Binding a loop and its neighboring strands on biotin carboxyl carrier protein

This site asks a binder to cover nonpolar proline, leucine and methionine side chains while satisfying the charged groups and exposed backbone among them. The target is the biotin carboxyl carrier protein of acetyl-CoA carboxylase from Lactobacillaceae, and the binder is an antibody Fv. Every structure and binding outcome here comes from computation, not experiment.

Target sequence: MQAETLEKIMQAFEDGDTREFELNDGDFHLYLSKNKHVRPKETKVSEAPTMPAAMPTQPAAQSAQPTTHSIMAPLVGTVYLQPKLGAKPYVQVGDQVKVGQVVCVIEAMKMMTEVKSKINGTVKQIAVEDEQLVEVDQPLFEIEPA

Starting design: VH: QVQLQQSGAELVKPGASVKLSCKASGYSSARGAIYWVKQRPGQGLEWIGEIIVYLDETNFNEKFKSKATLTVDKSSSTAYMQLSSLTSEDSAVYYCTRLEKVFYWGQGTLVTVSA VL: DIQMTQSPASLSVSVGETVTITCRASENINKYLAWYQQKQGKSPQLLVYAASKLADGVPSRFSGSGSGTQYSLKINSLQSEDFGSYYCQHYKGDTSTFGGGTKLEIK

A model of the two together, with the target as the first chain:
């Protein structure tokens, strides 16, 4: 894949309304997303060698499993990330939130339901878009506990 | 498909108050804001303020903050604007408009302030 | 408050010509911008929302463009029914402001 071609693809994705783009070209794989919840990465195969005793375990700066708390949709409906179109969102990635703080609103059957954080923490990811239809237990936010 | 029906024309005396109504129907979303807009004869459009319906919260153009009071009756889907201490400068057509994804406009209400 | 500077204030043009009307915002309005046409004695009619999206039923000879602080409405192949006044409006944040308007007259 030529660098100029890749740059054009990335620019077109950034400029357009497309939320997710995936390209496979031989051994080259490109995945672009404007979504807050990305696809799982490919699984790596780990080999565990059969070793004599005392193989040192390498101290690695391993990625810990994410210690985030997901805020889930309590009902089916349309999610609103801002109080009205054009307003400041209830929360943004990087914001600190407190227990009871409204993070979005879900509309079902003309009724508005506030979705509140159950923990203090920092918003690490917003997994939905404004006006997106969501299902019960669909992840909406990932909060890193304080 | 959103339809806004505004109240009829008003002829009022200086110093009085008037309450205008804007009834919404056909909207597909409970998230909405009602804007109010002033247009004096032969002049441009002037934003007065908004009411965010499901929150019952208001924001105003500073020029109109002491002139206009905005309320909403959710059960009837009707927004109201009260204009107080009327002067001849308040003679205008007043529009309501509802913002969902796009703006939907009412037909306007003519207010004439005359001694 | 975000100020909207609309130009020109008036235009006199012939049927078939192309017209461009501009609005400049005093700060970034993030494409929260609408364009309206108003005929005398009528309510404003939405032409464009979100800076570039054409409202339902609006002829394709109308187009909106822009980002940040600079926005334009373009009318290609002007028709006799296009005369009237045109307004931009921002709706970013907790306020809204209209441009001063453009009166489009047919020569």
């Amino acid at each position: 894949m030529q660098a100029e071609t890749l740059e054009k693809i990335m620019q077109a994705f950034e400029d357009g309304d497309t939320r997710e783009f995936e390209l496979n070209d031989g051994d080259f794989h490109l995945y672009l997303s404007k979504n807050k919840h990305v696809r799982p990465k490919e699984t790596k195969v780990s080999e565990a060698p059969t070793m004599p005793a005392a193989m040192p375990t390498q101290p690695a700066a391993q990625s810990a499993q994410p210690t985030t708390h997901s805020i889930m949709a309590p009902l089916v409906g349309t999610v609103y990330l801002q109080p009205k179109l054009g307003a400041k969102p209830y929360v943004q990635v990087g914001d600190q939130v407190k227990v009871g703080q409204v993070v979005c609103v879900i509309e079902a059957m003309k009724m508005m339901t506030e979705v509140k954080s159950k923990i203090n923490g920092t918003v690490k990811q917003i997994a939905v878009e404004d006006e997106q239809l969501v299902e019960v237990d669909q992840p909406l936010f990932e909060i890193e506990p304080a | 498909q959103v339809q806004l029906q505004q109240s009829g024309a008003e002829l009022v005396k200086p110093g009085a108050s008037v309450k205008l109504s804007c009834k919404a129907s056909g909207y597909s979303s409970a998230r909405g804001a009602i804007y109010w807009v002033k247009q004096r004869p032969g002049q441009g459009l002037e934003w007065i303020g908004e009411i965010i319906v499901y929150l019952d919260e208001t924001n105003f153009n500073e020029k109109f903050k002491s002139k206009a009071t905005l309320t909403v009756d959710k059960s009837s889907s009707t927004a109201y604007m009260q204009l107080s201490s009327l002067t001849s400068e308040d003679s205008a057509v007043y529009y309501c408009t509802r913002l969902e994804k796009v703006f939907y406009w009412g037909q306007g209400t003519l207010v004439t302030v005359s001694a | 408050d975000i100020q909207m500077t609309q130009s020109p204030a008036s235009l006199s043009v012939s049927v078939g010509e192309t017209v461009t009307i501009t609005c400049r915002a005093s700060e970034n309005i993030n494409k929260y911008l609408a364009w309206y046409q108003q005929k005398q004695g009528k309510s404003p009619q939405l032409l464009v929302y979100a800076a570039s999206k054409l409202a339902d039923g609006v002829p394709s000879r109308f187009s909106g463009s822009g980002s940040g602080t600079q926005y334009s409405l373009k009318i290609n192949s002007l028709q006799s029914e296009d005369f009237g006044s045109y307004y931009c409006q921002h709706y970013k944040g907790d306020t809204s402001t209209f441009g001063g308007g453009t009166k489009l007259e047919i020569k």

The prefixes H: and L: mark the antibody's heavy and light chains, target residues carry no prefix, and numbering is sequential along each chain. Each trial mutates the best design so far, called the parent.

In the starting model, CDR-H1 meets Tyr80, Glu107 and Lys110, CDR-H2 lies against Pro83 and Lys84, and CDR-H3 and the light chain cover Leu85 and Gly86.

Q: In trial 1, is the variant with H:Ser29Asn and L:Lys92Arg a stronger binder than the parent?

A: No, it is predicted to be weaker. In CDR-H1, H:Ser29 hydrogen-bonds to Tyr80 and Glu107, whereas asparagine keeps only the bond to Tyr80, and neighboring H:Ala30 stops resting on Lys110. Either residue at L:92 in CDR-L3 merely grazes Gly86, so the disturbed heavy-chain loop is the likelier cause.

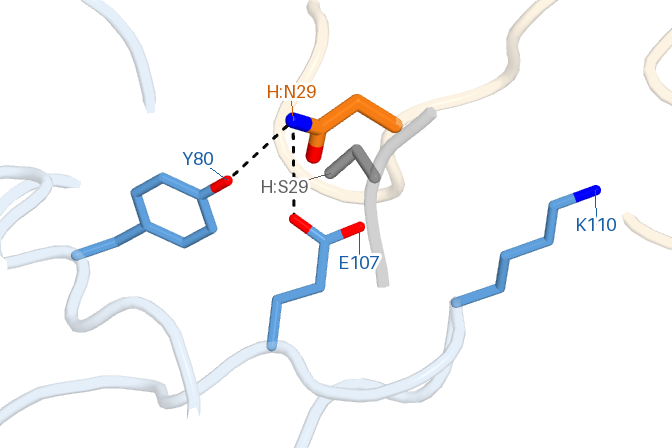
H:Ser29Asn is shown near Tyr80, Glu107 and Lys110, with the old side chain gray, the new one orange and target residues blue. In every panel, a dashed line is a polar contact in that particular model; the text goes by what most predictions agree on, which may be fewer bonds.

Q: In trial 2, does binding get worse or better with H:Arg31Ser, H:Tyr54Phe, H:Lys101Gly and L:Lys92Tyr?

A: Far worse, by prediction, and no reliable bound arrangement emerges. In the parent, H:Arg31 lies against Tyr80, Pro83 and Lys84, bonds to the Gln82 backbone and forms salt bridges with Asp130 and Glu131. H:Tyr54 covers Pro83 and Met112 and bonds to Tyr90 and the Pro83 backbone, while the two lysines are peripheral. Serine is probably too short to replace arginine, though that mutation is not tested alone.

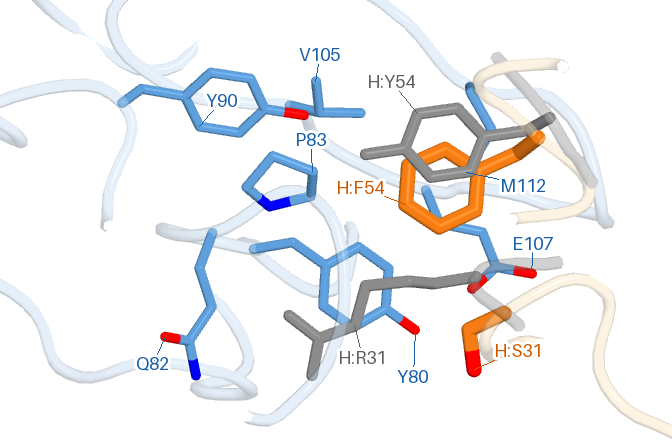
H:Arg31Ser and H:Tyr54Phe are overlaid on the parent's pose near Tyr80, Gln82, Pro83, Tyr90 and Met112.

Q: In trial 3, does the variant with H:Tyr27Asn and H:Ile52Tyr gain or lose affinity?

A: It loses a great deal of predicted affinity and cannot be placed with confidence. H:Tyr27 only brushes Lys110, but H:Ile52 in CDR-H2 sits against Lys84, the salt-bridge partner of H:Glu50. An aromatic ring may crowd that arrangement.

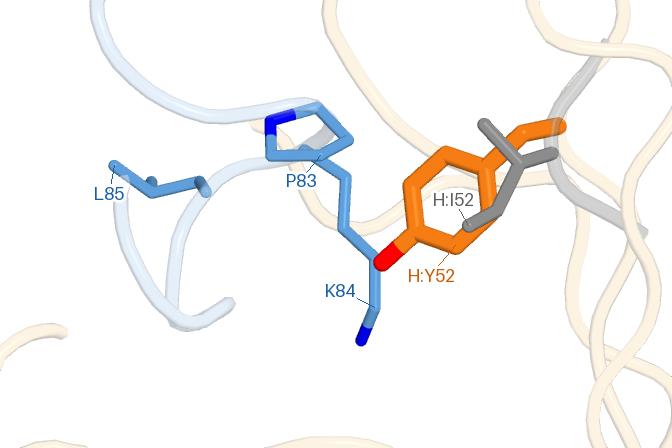
H:Ile52Tyr is overlaid on the parent's pose beside Pro83, Lys84 and Leu85.

Q: Should the trial 4 mutations, H:Ile52Phe and L:Gly93Glu, go into affinity maturation?

A: No; they are predicted to undermine binding severely, leaving the complex uncertain. Phenylalanine again puts a ring next to Lys84. In CDR-L3, L:Gly93 uses its backbone to hydrogen-bond with Lys84 and the Gly86 backbone, a close approach that a side chain could obstruct. Either mutation could be responsible.

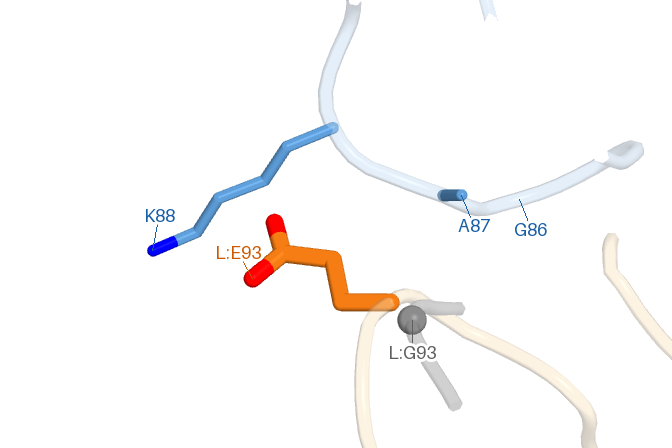
L:Gly93Glu is shown with Gly86, Ala87 and Lys88.

Q: In trial 5, is it true that H:Arg31Tyr and H:Leu99Gln would leave binding unaffected?

A: No, predicted binding rises, and this variant becomes the parent. H:Tyr31 gives up arginine's salt bridges but retains its packing and extends it to Met112. It hydrogen-bonds to the Gln82 side chain and to the backbone of Gln82, Lys84 and Leu85. In CDR-H3, H:Gln99 trades leucine's nonpolar contact with Leu85 for a bond to that residue's backbone. Together, they suggest that satisfying this loop's backbone can outweigh the lost charge pairing.

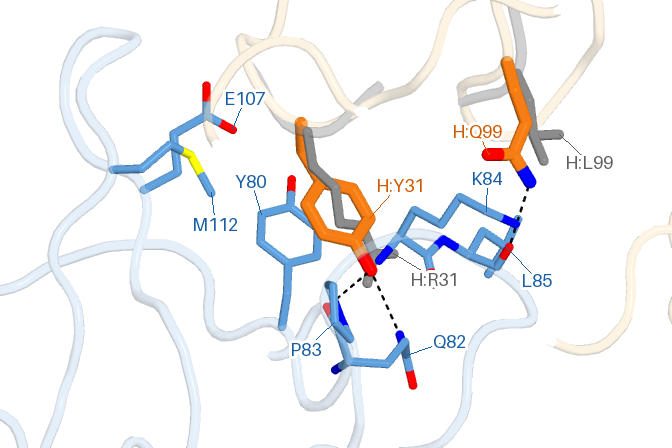
H:Arg31Tyr and H:Leu99Gln are shown with Tyr80, Gln82, Pro83, Lys84, Leu85 and Met112.

Q: In trial 6, is the variant with H:Ser29Asp and H:Tyr54Leu a stronger binder than the parent?

A: No, it is computed to be far weaker. H:Asp29 loses serine's bond to Glu107, plausibly through repulsion between carboxylates. H:Leu54 rests on Tyr90, without tyrosine's hydrogen bonds or its coverage of Pro83 and Met112. The antibody shifts, and CDR-H1 exchanges contacts with Glu107 and Lys110 for others with Glu114, Tyr90 and Val102, which apparently do not compensate.

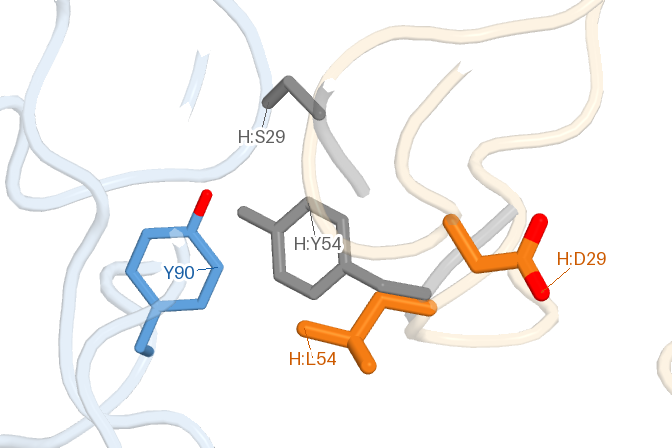
H:Tyr54Leu and H:Ser29Asp are shown with Tyr90, with the parent overlaid on the variant's pose.

Q: In trial 7, does binding get worse or better with H:Gly32Tyr and L:Lys92Tyr?

A: Better, according to the prediction, and both mutations carry forward. Neither residue at H:32 in CDR-H1 makes a lasting target contact, and L:92 still just skims Gly86. Backbone hydrogen bonds from H:Tyr27 to Lys110 and from L:Gly93 to Lys84 disappear. The contacts do not explain this gain.

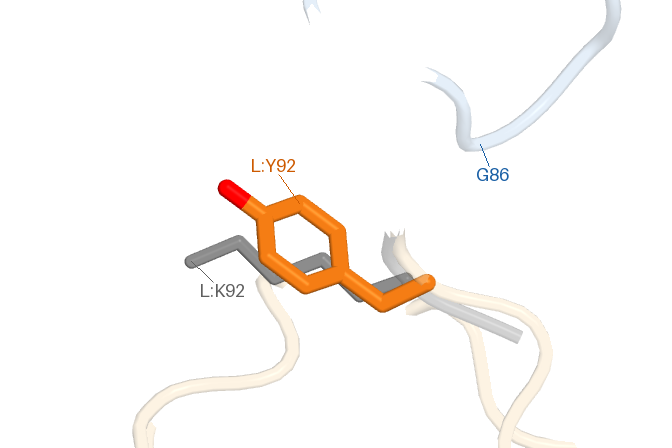
L:Lys92Tyr is shown beside Gly86.

Q: In trial 8, does the variant with H:Tyr27Phe, H:Tyr54Phe, H:Leu55Glu and L:Ser96Ile gain or lose affinity?

A: It gains predicted affinity and becomes the parent. H:Phe54 lacks tyrosine's bond to the Pro83 backbone but covers Val105 as well as Pro83 and Met112. H:Leu55 hardly reaches the target, whereas glutamate lies against Pro83 and hydrogen-bonds to Tyr90. H:Phe27 remains at the fringe by Lys110, and L:Ile96 comes into faint contact with Lys84.

Elsewhere, H:Ala30 gains packing with Met111, H:Ile52 with Pro83 and H:Lys101 with Leu85, while H:Tyr35 loses its bond to Lys84. Broader nonpolar contact may explain the gain, but no single mutation can take the credit.

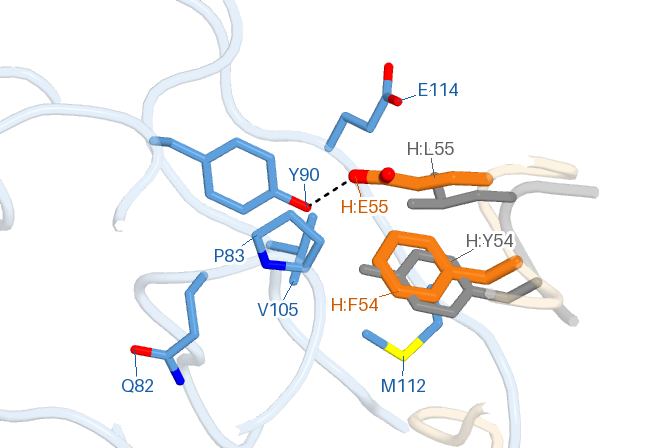
H:Tyr54Phe and H:Leu55Glu are shown with Pro83, Tyr90, Val105 and Met112.

Q: Should the trial 9 mutations, H:Ala30Trp, H:Glu55Trp, L:Tyr32Thr and L:Gly93Gln, go into affinity maturation?

A: No; modelled binding falls sharply, with no dependable placement on the target. H:Ala30 nestles against Lys110, Met111 and Met112 while its backbone bonds to Glu107, so tryptophan may not fit. The other mutations remove the carboxylate that bonds to Tyr90, the CDR-L1 ring over Leu85 and Gly86, and the glycine paired with Gly86. Any could contribute.

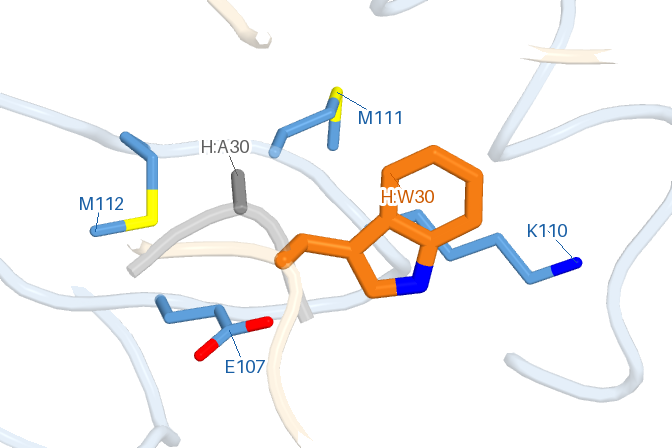
H:Ala30Trp is shown with Glu107, Lys110, Met111 and Met112.

Q: In trial 10, is it true that H:Phe27Tyr and L:Gly93Ser would leave binding unaffected?

A: No, predicted binding drops steeply, and the bound geometry becomes unclear. H:Phe27Tyr restores a peripheral residue that earlier parents tolerate, so suspicion falls on L:Gly93Ser. The backbone bond to Gly86 may need a spacing or loop conformation that even serine disturbs.

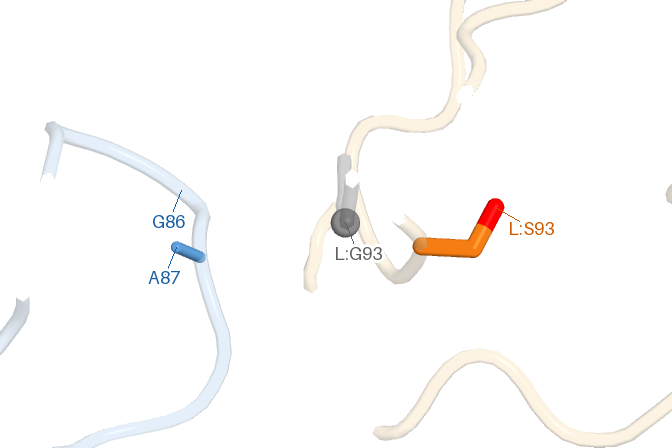
L:Gly93Ser is shown beside Gly86 and Ala87.

Q: In trial 11, is the variant with H:Phe27Leu and H:Phe54His a stronger binder than the parent?

A: No, it is expected to be weaker. H:His54 keeps the contacts with Pro83, Val105 and Met112 and even adds a hydrogen bond to the Pro83 backbone. Stripping water from a polar ring on this nonpolar patch may cost more than the bond returns. H:Leu27 grazes Lys110 as phenylalanine does, though an effect on loop shape remains possible.

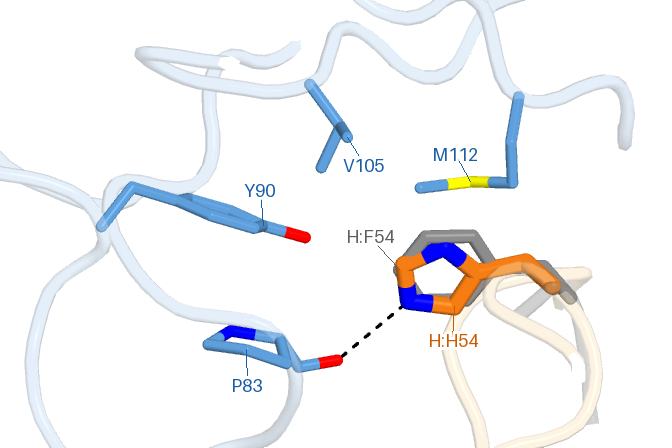
H:Phe54His is shown with Pro83, Tyr90, Val105 and Met112.

Q: In trial 12, does binding get worse or better with H:Ala30Lys, H:Tyr31Leu, H:Glu50Tyr and L:Tyr32Gln?

A: Far worse in the prediction, which yields no trustworthy complex. Lysine at H:30 brings bulk and positive charge near Lys110, and leucine at H:31 has no hydroxyl to offer the target loop. H:Glu50Tyr removes the salt bridge to Lys84, and L:Tyr32Gln takes the ring off Leu85 and Gly86. Their separate costs are unknown.

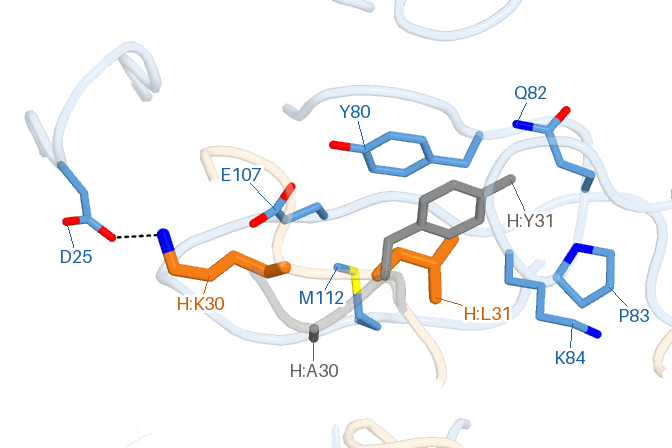
H:Tyr31Leu and H:Ala30Lys are shown with Tyr80, Gln82, Pro83, Lys84, Glu107 and Met112.

Q: In trial 13, does the variant with H:Ala30Glu and H:Gln99Val gain or lose affinity?

A: It loses much of its computed affinity and has no well-defined binding position. Glutamate puts a longer, negative side chain where alanine's backbone bonds to Glu107, which may cause crowding or repulsion. Valine's side chain cannot reproduce glutamine's bond to the Leu85 backbone.

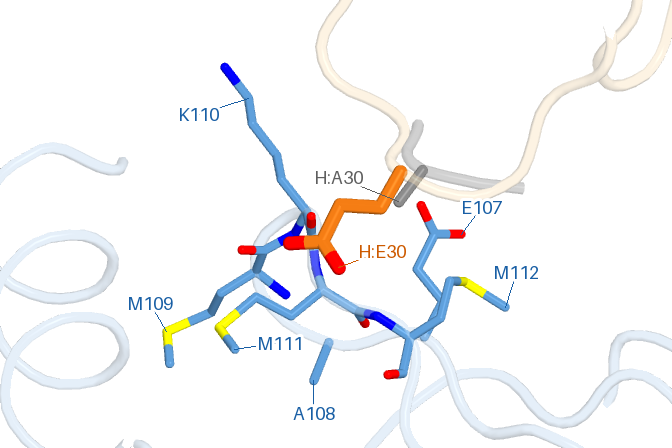
H:Ala30Glu is overlaid on the parent's pose near Glu107, Lys110, Met111 and Met112.

Q: Should the trial 14 mutations, H:Ser29Ala, H:Ile52Ala, L:Tyr32Ile and L:Gly93Arg, go into affinity maturation?

A: No; they are predicted to weaken binding greatly, and the new contacts cannot be assigned reliably. The alanines remove the hydroxyl that bonds to Glu107 and most of the side chain lying against Pro83 and Lys84. The light chain again loses its ring over Leu85 and its glycine beside Gly86. These losses may well add up.

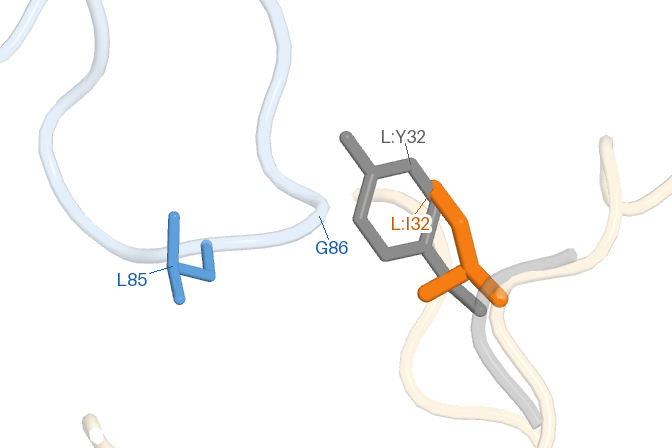
L:Tyr32Ile is overlaid on the parent's pose beside Leu85 and Gly86.

The best design overall comes from trial 8. It has a confidently modelled interface and far better predicted binding than the start. It carries H:Tyr27Phe, H:Arg31Tyr, H:Gly32Tyr, H:Tyr54Phe, H:Leu55Glu, H:Leu99Gln, L:Lys92Tyr and L:Ser96Ile.

Final design: VH: QVQLQQSGAELVKPGASVKLSCKASGFSSAYYAIYWVKQRPGQGLEWIGEIIVFEDETNFNEKFKSKATLTVDKSSSTAYMQLSSLTSEDSAVYYCTRQEKVFYWGQGTLVTVSA VL: DIQMTQSPASLSVSVGETVTITCRASENINKYLAWYQQKQGKSPQLLVYAASKLADGVPSRFSGSGSGTQYSLKINSLQSEDFGSYYCQHYYGDTITFGGGTKLEIK

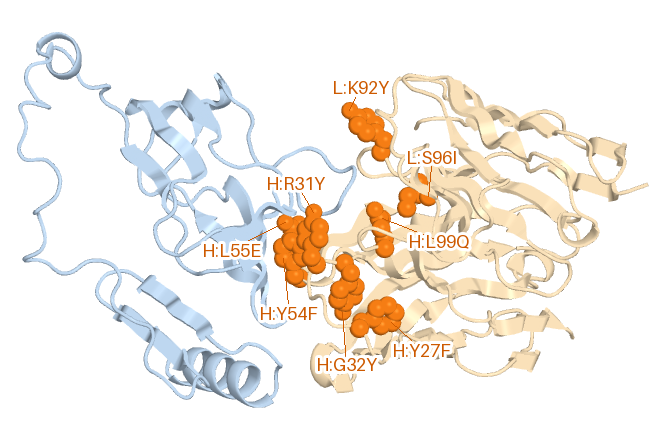
The final complex is shown with the target pale blue, the binder pale orange and side chains that differ from the start as orange spheres.

Because mutations always come in groups here, preferences at single positions are inferences. The predictions favor a binder that both covers the Gln82 to Gly86 loop and satisfies its backbone, using tyrosine at H:31, glutamine at H:99 and glycine at L:93. Around these, H:Glu50 pairs with Lys84, H:Ile52 and L:Tyr32 supply packing, and H:Lys101 lies against Leu85 and pairs with Glu131. The predictions also favor a nonpolar aromatic ring at H:54 over Pro83, Val105 and Met112, glutamate at H:55 for Tyr90, and small residues near Glu107, namely serine at H:29 and alanine at H:30.

They disfavor bulky or charged residues at H:30, shorter side chains at H:31, aromatic rings at H:52, leucine or histidine at H:54, and every replacement tried for H:Ser29, L:Tyr32 or L:Gly93.